# Mutating a nanobody against a DUF7662 domain-containing protein

A loop histidine stood out in the site on this target, a bacterial DUF7662 domain-containing protein. The starting nanobody gathered a leucine, a tryptophan and a proline around it. All structures and outcomes here came from computational prediction, and none was tested at the bench.

Target sequence: MKQRSAHTGTANSAMAKYDPLRDHLKNSATGTVTLSFARIDELVGGLPRSARTHRAWWSNHEGRHVQAQAWLAAGRTVTSVDLVREQVAFQRMA

Starting nanobody: EVQLVESGGGLVQPGGSLTLSCAASGFTISGYLLAWYRQAPGKKRELVAGVWPNGGTFYMDSVKGRFTISRDNAKNSVYLQMNSLRAEDTAVYYCAAVGEIFKGRFYWGQGTLVTVSS

The two are predicted to dock like this:
């Protein structure tokens, strides 16, 4: 279990746990992509509890959220989060 | 009115350098994620670099080590220092802001053209 490689070379891109989300969003042609938490969980190999309970986890601009880098790199922002229905909408840049 | 105005684009030879600037007006950048995106002819607009409100930065892999994003909240501006430029960096570069008053959407500048050519 090696934790300290998050900032090294190819490990930086490989340790982007959320790269599958980025790639999925890049490959989507629609202006808005809505995904369930379950679908995102499948894509990224485990969605943390904080993502399921805290709207702020999905913020585009607060902190240094590695998950936010994924959808920003795909050219999208989160525009809605529904914690009850367990859905997130990702809007493509205009 | 809210504006993001890019400047500093131009023609440069491979291996050269340029500094892009983006001046914001109509809002204070301090609470906003600021980013540079670029769009090459025939391609989709893509992220280049971003800087969080707390100063942390991130970059696409192909520009790491060559480009540096920075913010100056006192001047209400964001910059992109581009070094070791390559033909592949030729694109229109757009400044973007994301934050509370934009409701999670991108707010865009008009773009500045960078051409890297012999």
């Amino acid at each position: 279990m090696k934790q300290r490689s998050a900032h090294t070379g190819t490990a930086n891109s490989a340790m982007a746990k959320y790269d599958p989300l980025r790639d999925h969003l890049k490959n989507s042609a629609t202006g808005t992509v809505t995904l369930s938490f379950a679908r995102i969980d499948e894509l990224v190999g485990g969605l943390p509890r904080s993502a399921r309970t805290h709207r702020a986890w999905w913020s585009n601009h607060e902190g240094r959220h590695v998950q936010a880098q994924a959808w920003l790199a795909a050219g999208r922002t989160v525009t809605s989060v529904d914690l009850v229905r367990e859905q997130v909408a990702f809007q493509r840049m205009a | 009115e809210v504006q993001l105005v890019e400047s500093g684009g131009g023609l440069v030879q491979p291996g050269g350098s340029l500094t892009l600037s983006c001046a914001a007006s109509g809002f204070t950048i301090s609470g906003y994620l600021l980013a540079w995106y670029r769009q090459a002819p025939g391609k989709k607009r893509e992220l280049v670099a971003g800087v969080w409100p707390n100063g942390g930065t991130f970059y696409m892999d192909s520009v790491k080590g060559r480009f540096t994003i920075s913010r100056d909240n006192a001047k209400n501006s964001v910059y992109l220092q581009m070094n070791s430029l390559r033909a592949e960096d030729t694109a229109v570069y757009y400044c973007a802001a994301v934050g509370e008053i934009f409701k999670g959407r991108f707010y865009w500048g008009q773009g500045t053209l960078v051409t890297v050519s012999s």

Residues are numbered sequentially along each chain, not by an antibody scheme.

## Valine 98 to proline

Mutating valine 98 to proline lowered predicted affinity, so the start remained the running best. The valine, in CDR3, had rested against target Thr77, whereas the mutant could not be placed reliably. Proline may have distorted the base of the loop.

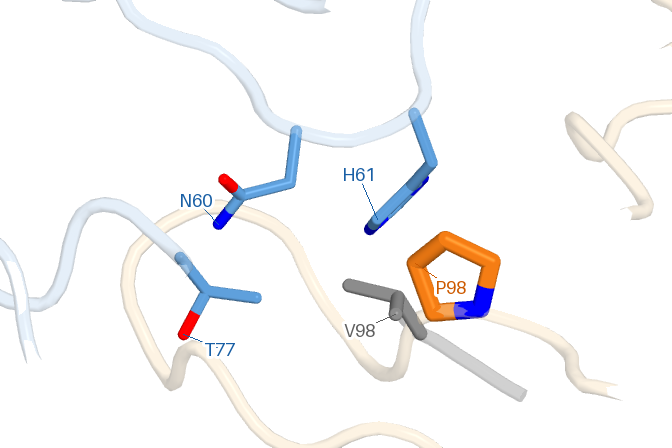
Valine 98 to proline, old side chain gray and new orange, with target Asn60, His61 and Thr77 in blue. Only one of the repeated predictions is pictured each time, with dashes for its possible hydrogen bonds; the text goes by what most predictions agree on, which may be fewer bonds.

## Isoleucine 101 to arginine

Predicted affinity was higher after changing isoleucine 101 to arginine, and this design became the running best. Neither side chain at this CDR3 position touched the target consistently, so the contacts did not explain the gain.

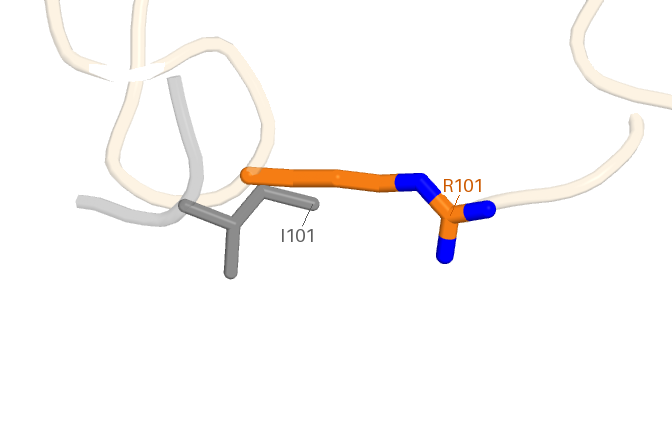
Isoleucine 101 to arginine, with no target residue near enough to draw.

## Arginine 101 to glutamate

Taking arginine 101 to glutamate raised predicted affinity again, and the mutation was kept. Where arginine had lacked a partner, glutamate hydrogen-bonded to target Ser59 and lay against it and His61, plausibly a good polar setting for a carboxylate. The pose shifted too, and binder Phe106 left target Leu72 and Thr77.

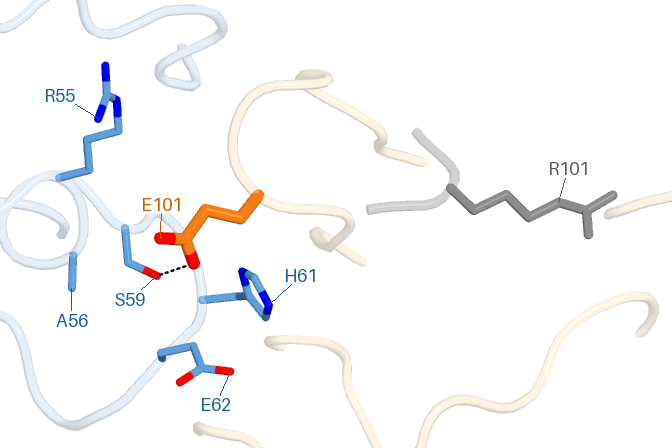
Arginine 101 to glutamate near target Ser59 and His61, with the old binder overlaid on the new pose.

## Asparagine 54 to aspartate

Changing asparagine 54 to aspartate gave far lower predicted affinity than the running best. The CDR2 asparagine had grazed target Gly63 and Arg64, while aspartate packed against Arg64 and formed a salt bridge. That apparently favorable pairing left the loss unexplained.

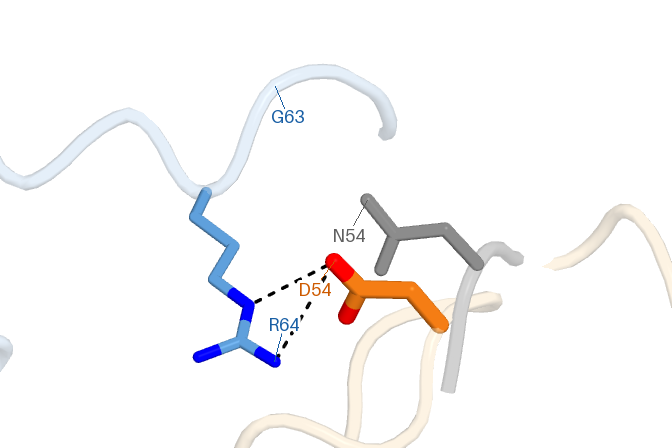
Asparagine 54 to aspartate beside target Gly63 and Arg64.

## Lysine 103 to proline

Mutating lysine 103 to proline left predicted affinity essentially unchanged, and the running best stood. Neither residue engaged the target steadily from this CDR3 position, although binder Glu100 now reached target His61.

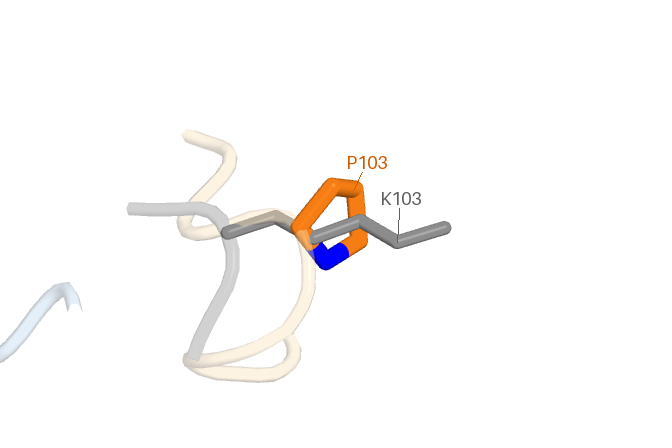
Lysine 103 to proline, with no target residue within drawing range.

## Phenylalanine 106 to leucine

Predicted affinity was far lower on changing phenylalanine 106 to leucine. The CDR3 ring had lain against target Met93 and Ala94, and no dependable pose emerged without it. Hydrophobicity alone was apparently insufficient, and the broad, flat shape may have mattered.

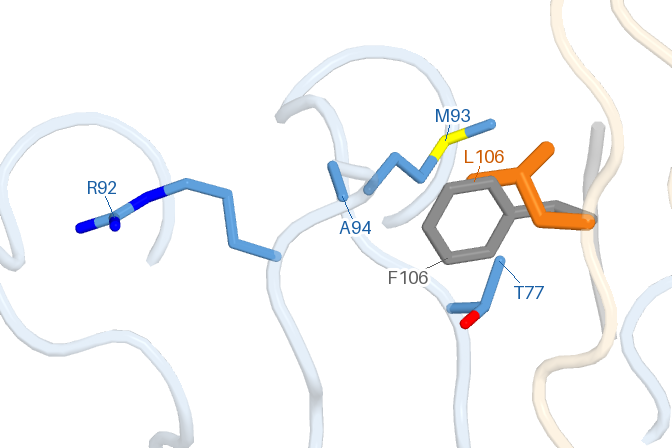
Phenylalanine 106 to leucine, with target Thr77, Arg92, Met93 and Ala94.

## Glycine 104 to leucine

The design taking glycine 104 to leucine had lower predicted affinity. This CDR3 glycine had no persistent target contact in the running best, and leucine added none. The cost may have lain in the backbone, since glycine permits conformations that other residues resist.

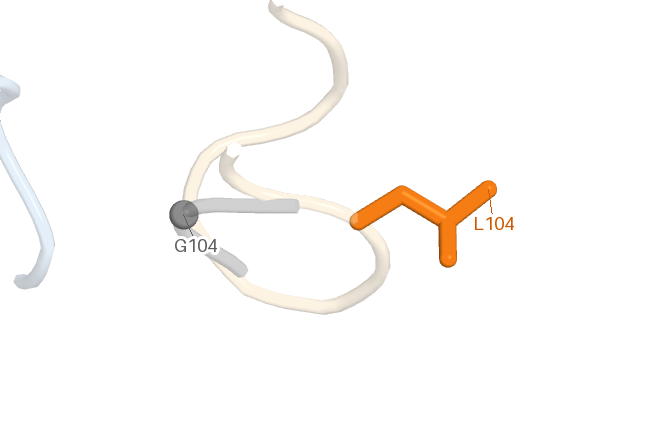
Glycine 104 to leucine, with the old binder overlaid on the new pose and no target residue close enough to show.

## Tryptophan 52 to asparagine

Mutating tryptophan 52 to asparagine lowered predicted affinity sharply. The CDR2 indole had spanned target His61, Gly63 and Arg64, and the mutant had no convincing placement. A small amide probably could not cover that stretch of loop.

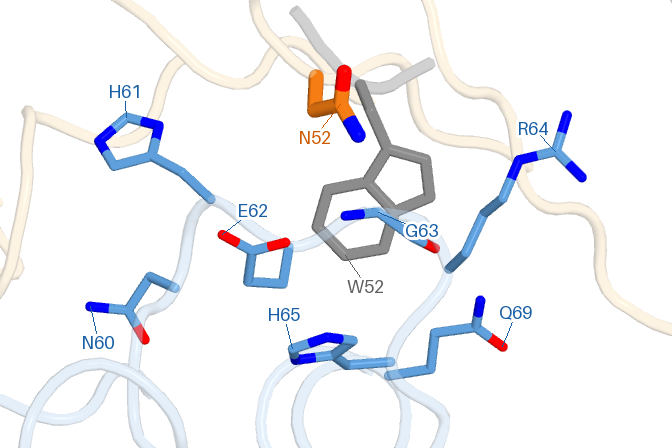
Tryptophan 52 to asparagine, with target Asn60 through His65 and Gln69.

## Proline 53 to leucine and glycine 104 to isoleucine

Together, proline 53 to leucine and glycine 104 to isoleucine made predicted affinity far lower. The CDR2 proline had touched target His61, the glycine had no steady partner, and the new pose was uncertain. Either mutation could have disturbed its loop.

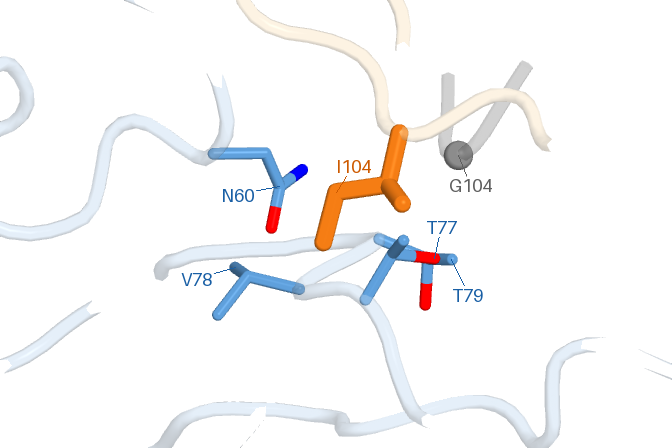
Glycine 104 to isoleucine near target Asn60, Thr77, Val78 and Thr79, with the variant overlaid on the earlier pose.

## Valine 98 to alanine and glutamate 100 to aspartate

Much lower predicted affinity followed valine 98 to alanine with glutamate 100 to aspartate. Valine had packed against target Asn60, but alanine only brushed His61, and aspartate lost glutamate's faint touch on that histidine. Binder Phe102 gained contact with target Ser59. Shortening either CDR3 side chain may have loosened the fit.

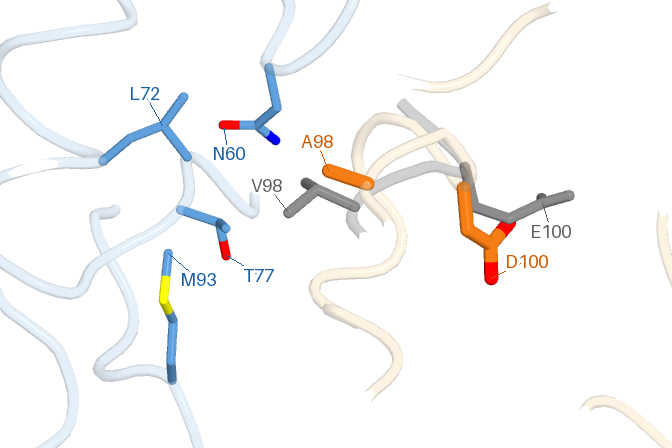
Valine 98 to alanine and glutamate 100 to aspartate, with target Asn60, Leu72, Thr77 and Met93.

## Glycine 99 to histidine and glutamate 101 to glutamine

Pairing glycine 99 to histidine with glutamate 101 to glutamine lowered predicted affinity greatly. Binder position 99 still only skimmed target His61, while glutamine lost the Ser59 hydrogen bond and most contact with His61. Binder Trp52 and Glu100 picked up target Glu62 and His61, respectively. The lost bond may have contributed, but so may the added bulk at position 99.

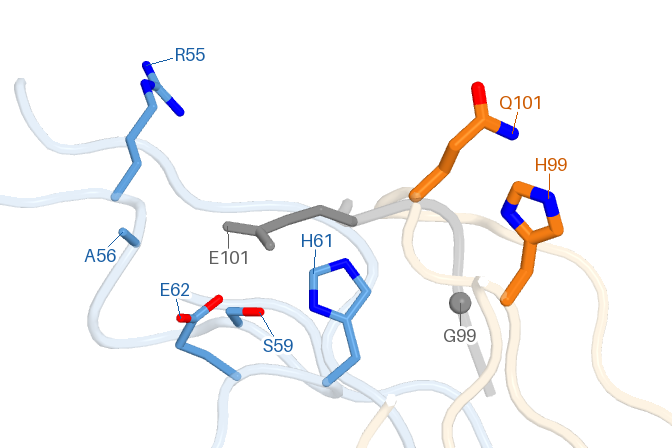
Glycine 99 to histidine and glutamate 101 to glutamine, with target Ser59, His61 and Glu62.

## Glycine 104 to phenylalanine

Predicted affinity was probably lower after mutating glycine 104 to phenylalanine. The ring just reached target Thr79, where glycine had made no lasting contact, perhaps too little to repay the lost backbone freedom.

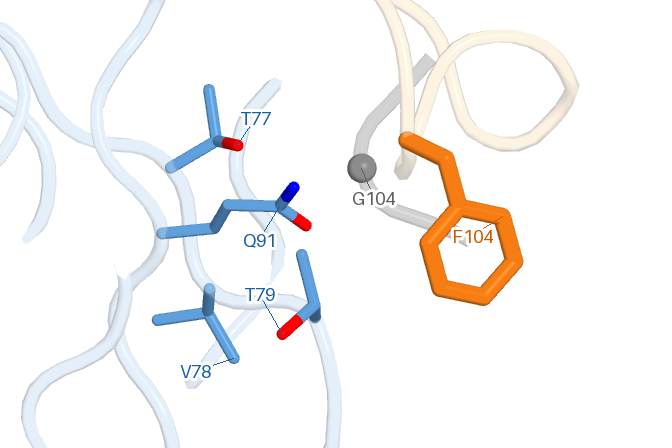
Glycine 104 to phenylalanine, with target Thr77, Val78, Thr79 and Gln91.

## Tryptophan 52 to proline

Changing tryptophan 52 to proline left predicted affinity far lower. As with asparagine, no reliable pose remained once the ring covering target His61, Gly63 and Arg64 was gone, again suggesting a need for aromatic surface.

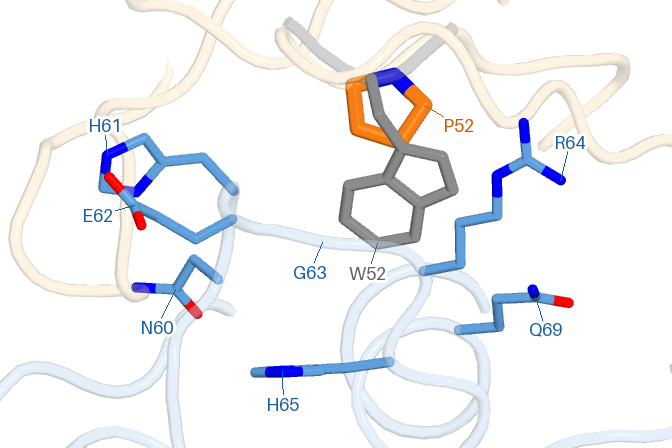
Tryptophan 52 to proline near target His61, Gly63 and Arg64, with the variant overlaid on the earlier pose.

## Phenylalanine 106 to tyrosine

The mutation of phenylalanine 106 to tyrosine lowered predicted affinity. The nanobody took a different pose, in which the ring left target Met93 and Ala94, packed against Asp19 and hydrogen-bonded to Asp19 and Arg22. The hydroxyl may have suited the original nonpolar patch poorly.

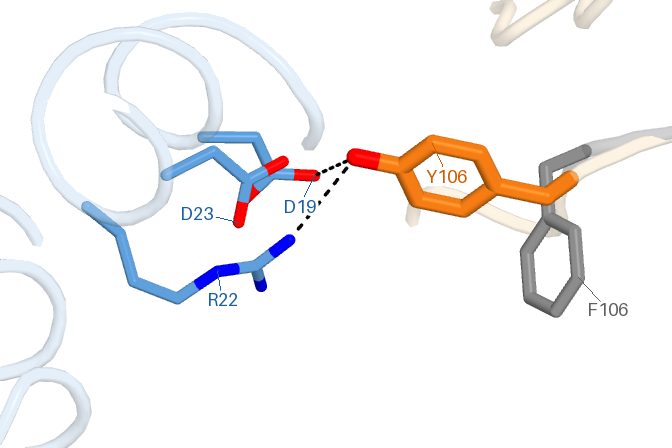
Phenylalanine 106 to tyrosine near target Asp19, Arg22 and Asp23, with the old binder overlaid on the new pose.

## Asparagine 54 to aspartate and lysine 103 to proline

Combining asparagine 54 to aspartate with lysine 103 to proline gave higher predicted affinity and a new running best. Aspartate replaced a glancing contact with packing and a salt bridge to target Arg64. Proline, unlike lysine, settled against target Thr79, and binder Trp52 gained target Gln69.

Singly, on the same background, the first mutation had been very costly and the second neutral, so the gain belonged to the pair. Perhaps a stiffer CDR3 supported an arrangement in which the salt bridge paid off.

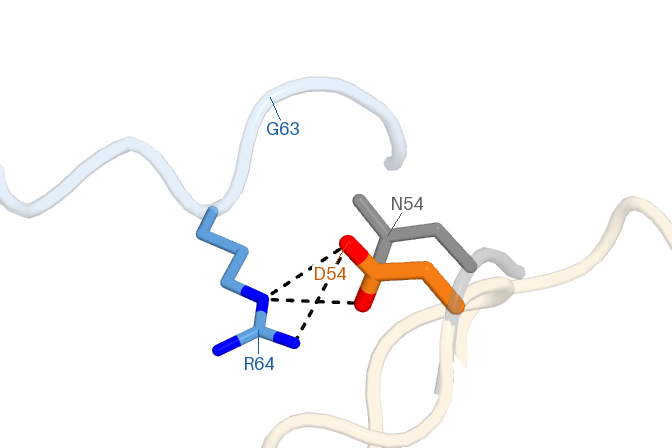
Asparagine 54 to aspartate in the double mutant, with target Gly63 and Arg64.

## Tryptophan 52 to tyrosine

Against this running best, tryptophan 52 to tyrosine gave lower predicted affinity. Tyrosine stayed against target His61 and Arg64 but traded packing with His65 and Gln69 for hydrogen bonds to the His65 backbone and to Gln69. Binder Pro103 also lost target Thr79. The smaller ring seemed only a partial substitute for the indole.

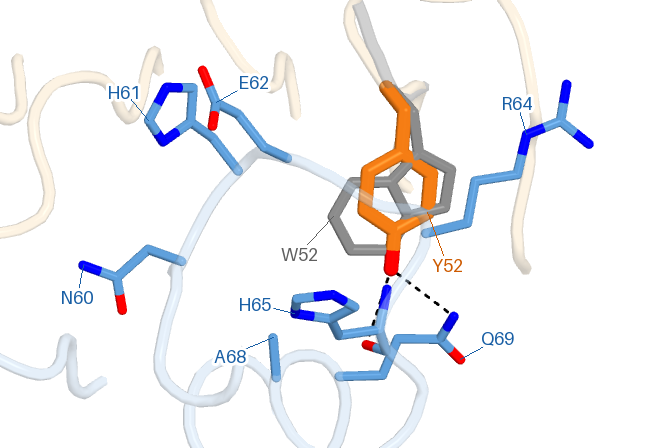
Tryptophan 52 to tyrosine, with target His61, Arg64, His65 and Gln69.

## Phenylalanine 58 to threonine

Predicted affinity was far lower after changing phenylalanine 58 to threonine. This CDR2 position kept its contact with target Gln69 and added a hydrogen bond, but other contacts rearranged. Binder Trp52 exchanged target His65 for Gly63 and a hydrogen bond to the Asn60 backbone, and binder Trp108 reached target Ala94. Binder Pro53 and Asp54 lost their packing against target His61 and Arg64, respectively. The phenyl ring may have kept CDR2 seated.

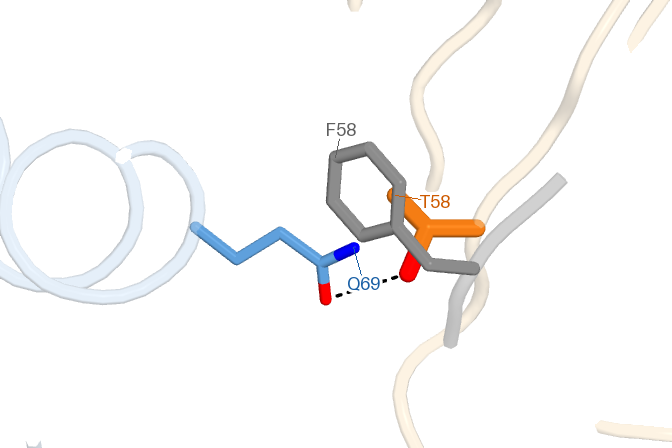
Phenylalanine 58 to threonine beside target Gln69.

## The best design and what the target favored

The best design carried asparagine 54 to aspartate, isoleucine 101 to glutamate and lysine 103 to proline. Its predicted affinity was far higher than the start's, and its interface was modelled with confidence.

Final nanobody: EVQLVESGGGLVQPGGSLTLSCAASGFTISGYLLAWYRQAPGKKRELVAGVWPDGGTFYMDSVKGRFTISRDNAKNSVYLQMNSLRAEDTAVYYCAAVGEEFPGRFYWGQGTLVTVSS

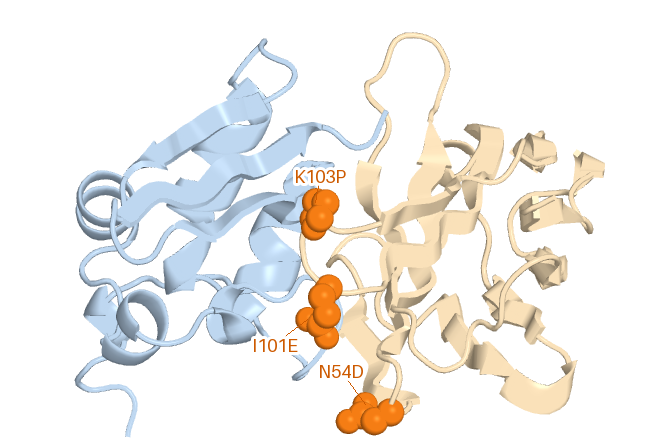
The final complex, target pale blue and binder pale orange, with side chains that differ from the start as orange spheres.

The predictions favored broad packing around target His61, supplied by binder Leu33, Trp52 and Pro53, with Phe58 against target Gln69. They also favored phenylalanine at binder position 106, which joined framework Tyr37 and Trp108 around target Met93. Binder Tyr37 also hydrogen-bonded to the backbone of target Leu72, binder Leu47 covered target Leu72 and Ala73, and binder Phe102 met target Arg55, Trp58, Val78 and Val81, though these three binder positions were never varied.

In CDR3, the preferred residues were Val98, a flexible Gly104 and Glu101, although the glutamate's bond to target Ser59 was not among the final contacts. Binder Asp54, opposite target Arg64, was favored only alongside Pro103.

The predictions argued against shrinking the binder's aromatics at 52, 58 and 106, adding a hydroxyl at 106, placing proline at 98 or adding bulk at 104. A new hydrogen bond or salt bridge did not by itself ensure higher predicted affinity.